Client: The target is a PRD domain-containing protein: MQRFEILYQAKMIDKPVLHLISQLRQQLLQSGIDCKMSQVEMLLTHLAMALMRIRQNNIETVGLDAQSMQEIQSSEVYPQLLAYHHNMLALIQAEFPDLVIPESENSYLIANWYSLSLIRADCFKPIVLS

The starting binder is a nanobody: DVQLQESGGGLVQAGGSLRLSCAASGSLLAMDNVGWWRQAPGKEREFVARIEKGGNTALADSVKGRFTISIDSAENTLALQMNRLKPEDTAVYYCFAFKGEFYWGQGTQVTVSS

The predicted pose of the binder on its target:
Amino acid sequence: MQRFEILYQAKMIDKPVLHLISQLRQQLLQSGIDCKMSQVEMLLTHLAMALMRIRQNNIETVGLDAQSMQEIQSSEVYPQLLAYHHNMLALIQAEFPDLVIPESENSYLIANWYSLSLIRADCFKPIVLS
Amino acid sequence: DVQLQESGGGLVQAGGSLRLSCAASGSLLAMDNVGWWRQAPGKEREFVARIEKGGNTALADSVKGRFTISIDSAENTLALQMNRLKPEDTAVYYCFAFKGEFYWGQGTQVTVSS
Repeated sequence: MQRFEILYQAKMIDKPVLHLISQLRQQLLQSGIDCKMSQVEMLLTHLAMALMRIRQNNIETVGLDAQSMQEIQSSEVYPQLLAYHHNMLALIQAEFPDLVIPESENSYLIANWYSLSLIRADCFKPIVLS
Repeated sequence: DVQLQESGGGLVQAGGSLRLSCAASGSLLAMDNVGWWRQAPGKEREFVARIEKGGNTALADSVKGRFTISIDSAENTLALQMNRLKPEDTAVYYCFAFKGEFYWGQGTQVTVSS
């Protein structure tokens, strides 16, 4: 049984979140990121659970510490990582037009992209059309 | 990493009650969700009940009003109180915990005779 179907059947996520996760998984596959990787599954899981918390007004009030954010922002992969993050935010906006992502939650979502980049740096470089 | 062990299964007549217990090697209260699934012969696993961090519960429609889920924080055990049991409740019952990852027990058999 697929992880996100288990979360849905256990009433831990709802259908709009399941739909958004499916869309993001498809986009990551099209970008060459293998969604069977444990780090990709964890990124998607953290997103799904964060969206449920935010929509239930049960947010993390303390974000990532400043030194960790500085490390991420100064990395060579940050521009590409941010492009993936912004595309994810666009999918969130499309599914939940009135949802505001608190900066504390946003910082952890960015950190999840960074953790993935440490494993798949090849996916965080410009794609050259040839 | 959390190790889970179910107990309390057995044979009971329809209309009877049974209390399942799940012991954990790590703090159940630190998990985002803990709960129970079941699998009847020839069927897919089905959700039974869960408690989320903070205490809110969810139950499958088929067991609402009959089953109650609770945590004993002092004993670090998860319990499922099953009342007014029916033959269709016959299944292997699995304890689960979730924090980014799923952790499953080995299961305990519940058999409800008519």

Where do they meet?

Consultant: The site comprises target helix residues R3, I6, L7, Q9, A10, M42, T45, H46 and M49, plus loop residues K11 and M12. Numbering is sequential along each chain, not an antibody scheme. All structures and binding effects here are computed, not measured.

Client: The first trial is E101D, in the binder's CDR3 loop, where E101 rests against target M42. Gain, loss, or no real change?

Consultant: No real change is predicted, so the starting design remains the current lead. D101 trades that contact for a salt bridge with target R3, perhaps an even exchange.

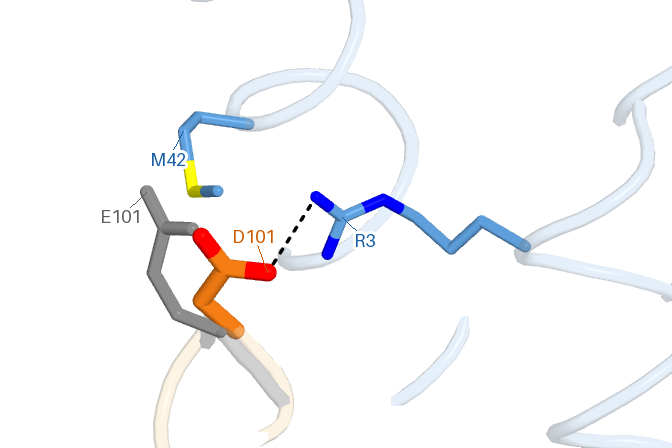
E101D beside target R3 and M42, with the old side chain gray, the new one orange and target residues blue. Only one of the repeated predictions is pictured each time, with dashes for its possible hydrogen bonds; the discussion ignores those that don't recur across predictions.

Client: Does G100K with E101L and F102V make a better binder? In CDR3, G100 has a backbone hydrogen bond to target R3, E101 meets target M42, and F102 covers target I6 and L7.

Consultant: No, a far poorer one is predicted, with no reliable pose. Adding positive charge and removing negative charge near target R3 may contribute.

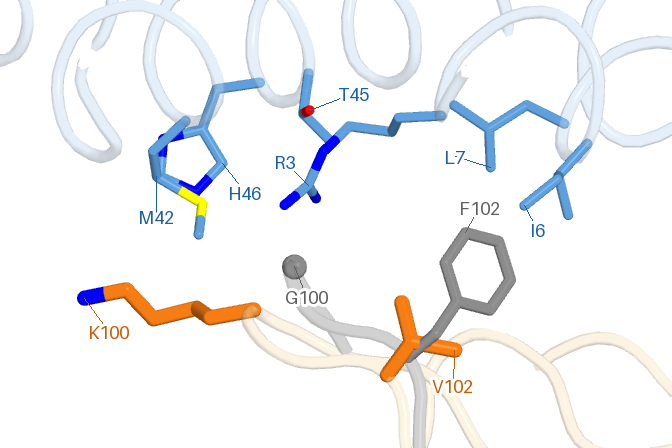
F102V and G100K, overlaid on the earlier pose, near target R3, I6 and L7.

Client: Would L59W with G100D strengthen binding? L59, in CDR2, makes a backbone hydrogen bond to target K11, as G100 does to target R3.

Consultant: Yes, modelled binding strengthens, and this becomes the current lead. Both backbone bonds persist, and D100 adds contact with target M42 and a hydrogen bond to target H46, though binder R50 leaves target M12. Aspartate plausibly reaches partners that glycine cannot, but neither change is isolated.

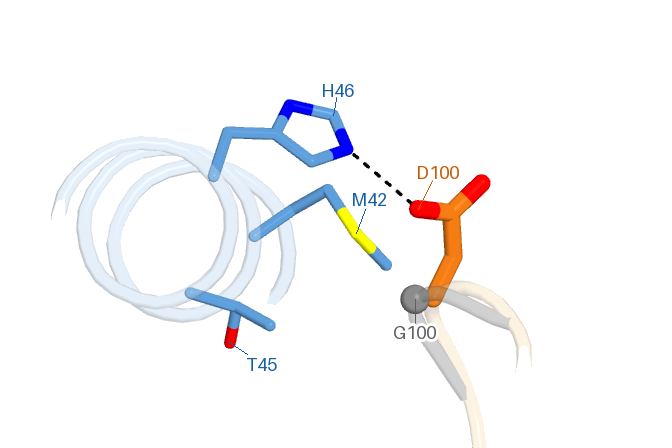
G100D beside target M42, T45 and H46.

Client: Is E101D likely to gain or lose affinity now that E101 touches target M42 and also pairs with target R3?

Consultant: Likely neither; predicted affinity holds, and the current lead stays. The shorter acid loses M42 but keeps the salt bridge, which may matter more. Binder W37 also picks up target A10.

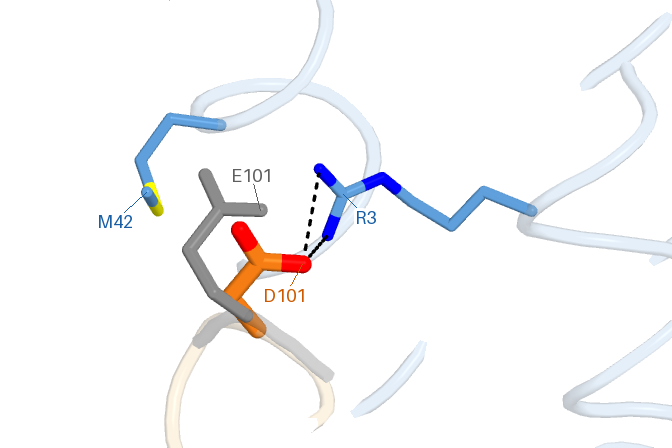
E101D beside target R3 and M42.

Client: A colleague thinks N33D, F98Y and E101P together bind more poorly. N33, in CDR1, touches target M12; F98, in CDR3, touches target L7, M12 and T45; E101 holds target R3 and M42. Your opinion?

Consultant: The predictions agree: far poorer, with no dependable pose. Extra polarity against a greasy patch could be responsible, as could proline removing the salt bridge.

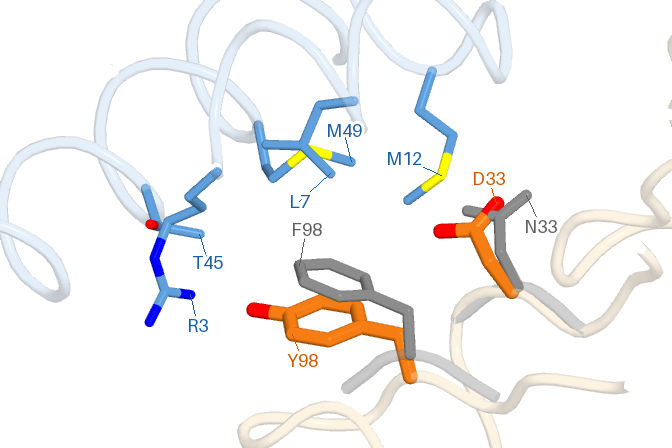
F98Y and N33D, overlaid on the earlier pose, near target L7, M12 and T45.

Client: Say we introduce R50P and F102S. R50, in CDR2, hydrogen-bonds to the target backbone at A10 and K11, while F102 covers target I6 and L7. Gain, loss, or neither?

Consultant: A large predicted loss, without a convincing pose. Proline cannot donate those bonds and serine offers little hydrophobic surface, so both are suspects.

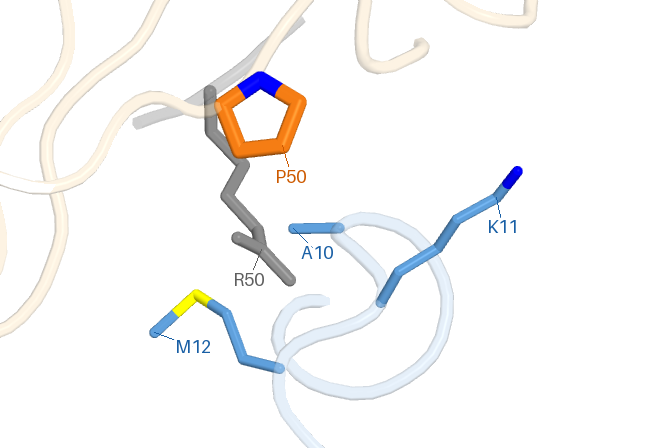
R50P, overlaid on the earlier pose, near target A10, K11 and M12.

Client: Is N33H with F96L and F98L better than the current lead? N33 contacts target M12, CDR3's F96 grazes it, and F98 spans target L7, M12 and T45.

Consultant: No, it is computed to be far poorer. H33 keeps M12, but L96 only brushes target I6, and L98 only skims target R3, L7 and T45. Despite gains elsewhere, binder D100 loses target M42 and H46. The leucines may underfill the space the rings occupy.

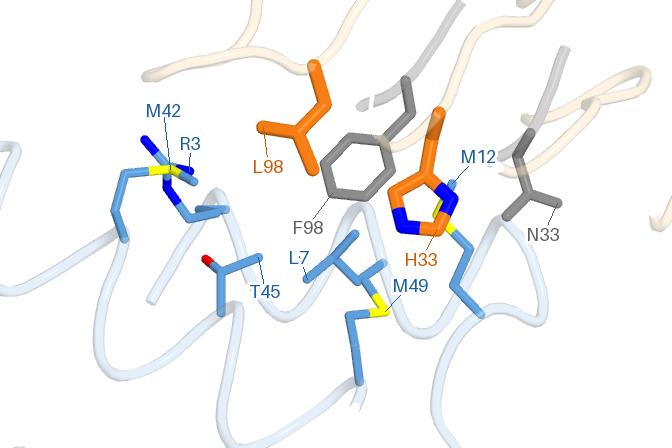
F98L and N33H beside target R3, L7, M12 and T45.

Client: Would N33Q, F98N and E101N strengthen binding? The old residues meet the target's L7, M12 and T45 patch and, through E101, its R3 and M42.

Consultant: No, it is expected to weaken greatly, and no trustworthy pose emerges. Small, neutral, polar asparagine probably replaces neither the ring's packing nor the acid's charge.

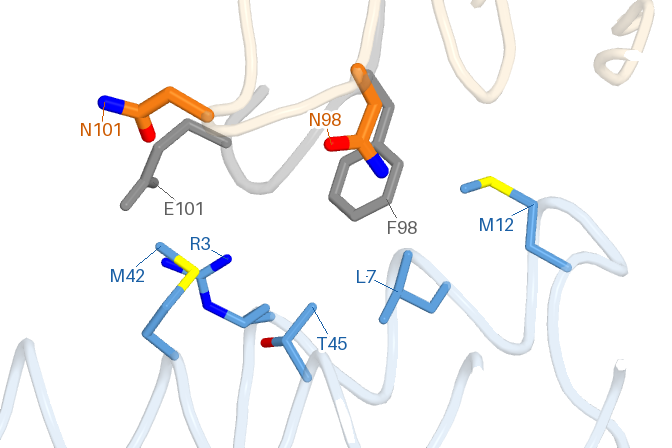
F98N and E101N, overlaid on the earlier pose, near target R3, L7, M12 and M42.

Client: Assess F96L, F98M and D100N. F96 grazes target M12, F98 spans target L7, M12 and T45, and D100 engages target R3, M42 and H46.

Consultant: A large affinity loss is predicted. L96 brushes target I6, M98 retains only target L7, and N100 loses the bond to target H46. Binder E101's salt bridge also disappears. Thinner packing and lost polar contacts may share the blame.

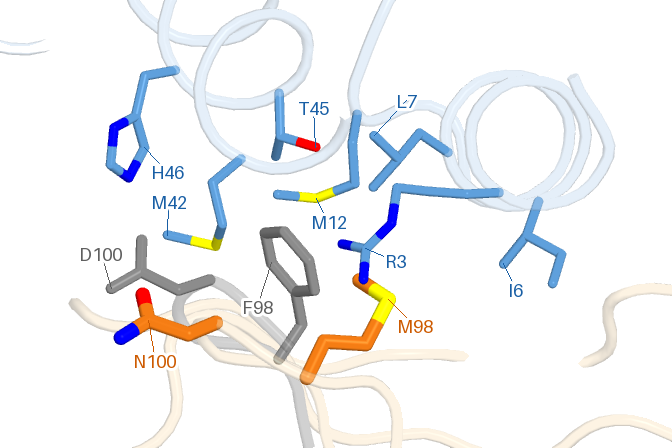
D100N and F98M beside target R3, L7, M42 and H46.

Client: Is F96L with E101G poorer, as my colleague suspects? F96 lightly touches target M12, and E101 holds target R3 and M42.

Consultant: Yes, far poorer in the model. L96 just reaches target I6, G101 hardly meets R3, and binder F47 loses target K11. The missing salt bridge, a floppier loop or the smaller residue at 96 could explain it.

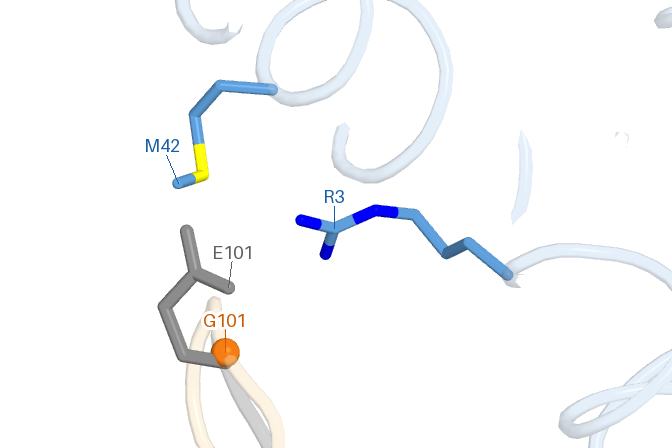
E101G beside target R3 and M42.

Client: Say we make F102I alone, replacing the ring on target I6 and L7. Gain, loss, or no real change?

Consultant: A predicted gain, and it joins the current lead. I102 sits against target R3 and I6, while binder F96 settles onto target M12 and binder W104 onto target I6. The compact, branched hydrophobe seems to let its neighbors close in.

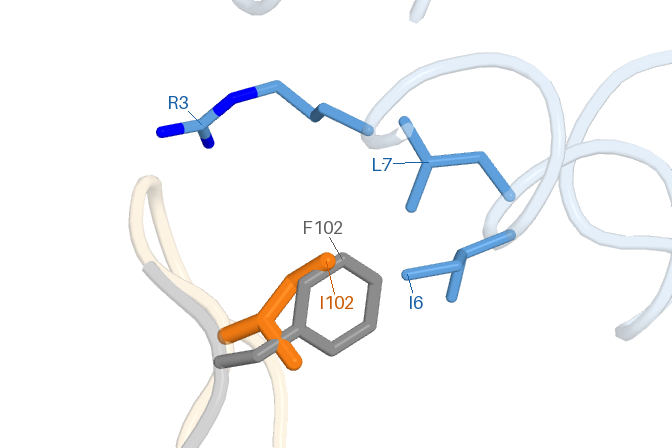
F102I beside target R3, I6 and L7.

Client: Is E101D better on this background? E101 still engages target R3 and M42.

Consultant: No, they are predicted to be on par, so E101 stays. D101 keeps only the salt bridge, again suggesting that its M42 contact is dispensable.

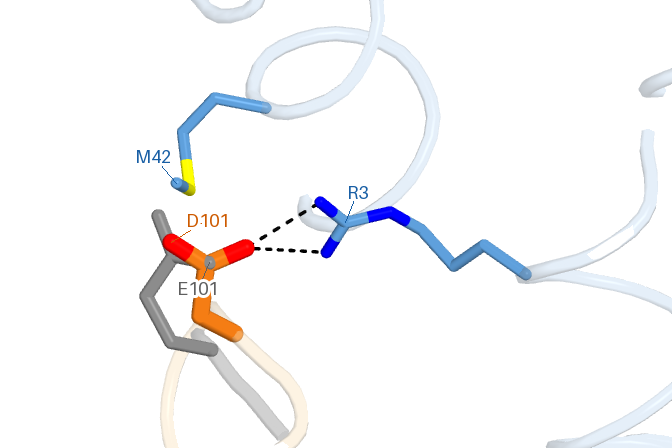
E101D beside target R3 and M42.

Client: Would R50A, F98W and I102V strengthen binding? R50 bonds to target A10 and K11, F98 covers target L7, M12, T45 and M49, and I102 meets target R3 and I6.

Consultant: No, predicted binding falls sharply, with no credible pose. Alanine cannot make arginine's hydrogen bonds, and tryptophan may crowd the patch, but the effects cannot be separated.

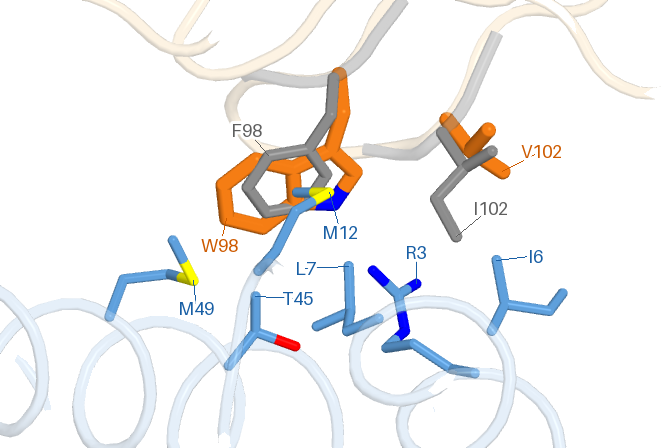
F98W and I102V, overlaid on the earlier pose, near target I6, L7, M12 and M49.

Client: Assess F98V alone, at the ring covering target L7, M12, T45 and M49.

Consultant: It is expected to lose much affinity. V98 reaches only L7 and M12; binder F47 also loses target K11, and binder D100 its backbone bond to target R3. This single change suggests that the ring's reach helps seat the wider interface.

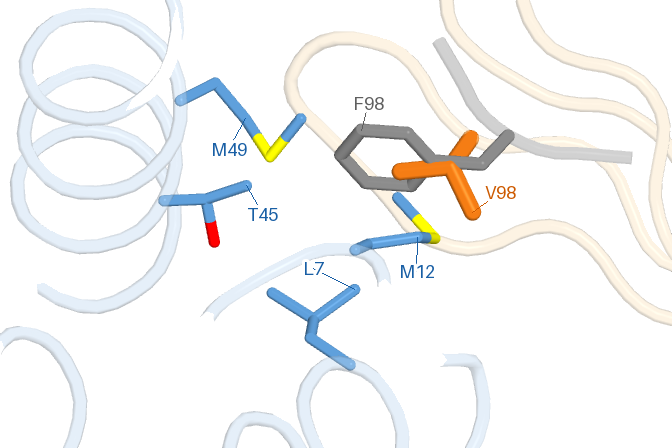
F98V beside target L7, M12, T45 and M49.

Client: F96 now lies against target M12. Is F96N poorer, as my colleague thinks, or not?

Consultant: Yes, far poorer by prediction, and no pose is reliable. A polar amide probably suits the methionine badly, though the ring might also support the binder's own loop.

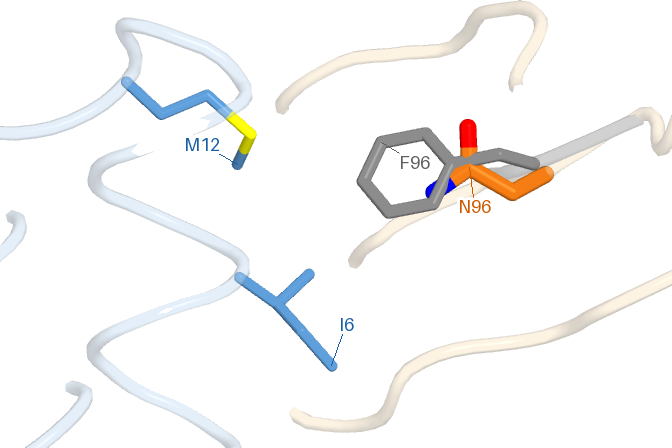
F96N, overlaid on the earlier pose, near target I6 and M12.

Client: Say we combine M31L, N33Y and E101D. M31, in CDR1, has no consistent target contact, N33 touches target M12, and E101 holds target R3 and M42. Gain, loss, or neither?

Consultant: A computed gain, and all three enter the current lead. Y33 spans target M12 and M49, D101 keeps the salt bridge, and L31 makes no lasting contact. Aromatic rings pack well against methionine, and E101D alone is about neutral, so tyrosine is the likeliest cause, although M31L may contribute.

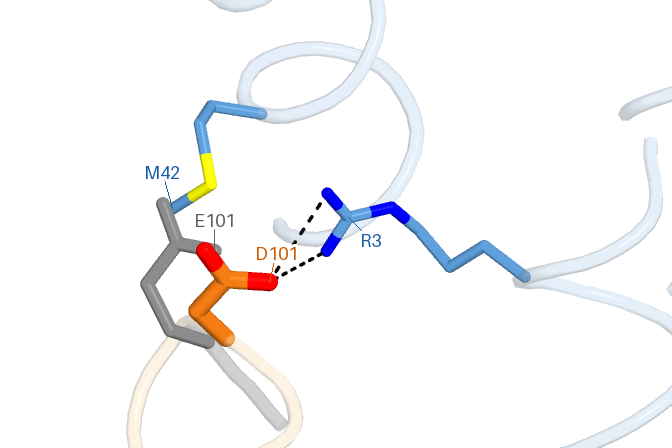
E101D beside target R3 and M42.

Client: Is Y33F with R50M and F98L better? Y33 and F98 share target M12 and M49, F98 also covers target L7 and T45, and R50 bonds to target A10 and K11.

Consultant: No, it is modelled as far poorer, and the pose shifts. F33 adds target L7, but M50 touches target A10 and M12 without the hydrogen bonds, and L98 meets only target R3. New polar contacts elsewhere apparently cannot compensate.

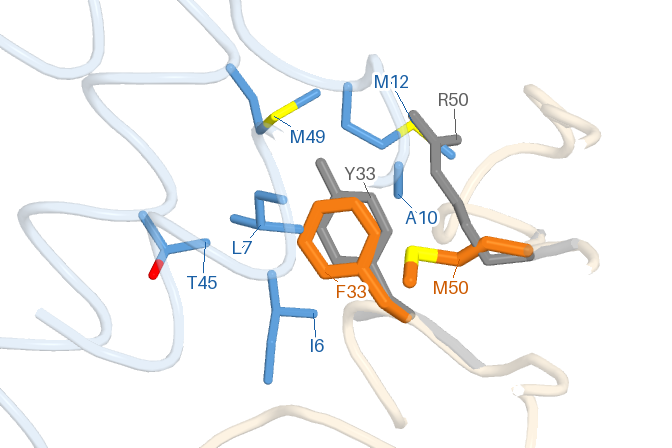
Y33F and R50M near target L7, A10, M12 and M49, with the old binder overlaid on the new pose.

Client: Would R50K with A58S strengthen binding? R50 holds the target backbone at A10 and K11, and CDR2's A58 rests against target K11.

Consultant: No, it is predicted to weaken greatly. K50 touches target M12 but bonds only to A10, S58 scarcely reaches K11, and binder W37 loses target Q9. Lysine keeps the charge but seemingly cannot bridge two backbone groups as arginine does; serine may also cost packing.

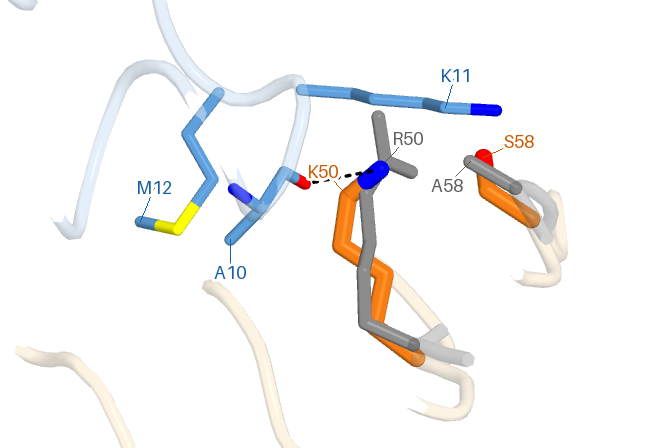
R50K and A58S beside target A10, K11 and M12.

Client: Which design is best overall?

Consultant: The one carrying M31L, N33Y, L59W, G100D, E101D and F102I, predicted to bind far better than the start: DVQLQESGGGLVQAGGSLRLSCAASGSLLALDYVGWWRQAPGKEREFVARIEKGGNTAWADSVKGRFTISIDSAENTLALQMNRLKPEDTAVYYCFAFKDDIYWGQGTQVTVSS

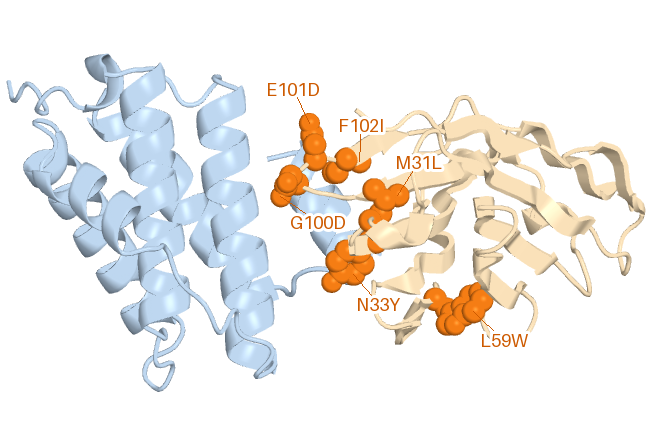
The final complex, with the target pale blue, the binder pale orange and side chains differing from the start as orange spheres.

Client: What does this target want from a binder?

Consultant: The predictions favor aromatic rings at binder positions 33, 96 and 98 around target M12, with F98 extending to target L7, T45 and M49. At 102, they prefer isoleucine to phenylalanine against target R3, I6 and L7. Binder framework residues W37, F47 and W104 add packing along target I6 to K11.

Around that core, they favor arginine at 50 for the target backbone, aspartate at 100 for target H46, and either acid at 101 for target R3, while binder A58 and W59 hold target K11.

They disfavor shrinking F98 or putting a small polar residue at 96. Replacing R50 or removing the acids also looks costly, though that evidence comes only from combined changes.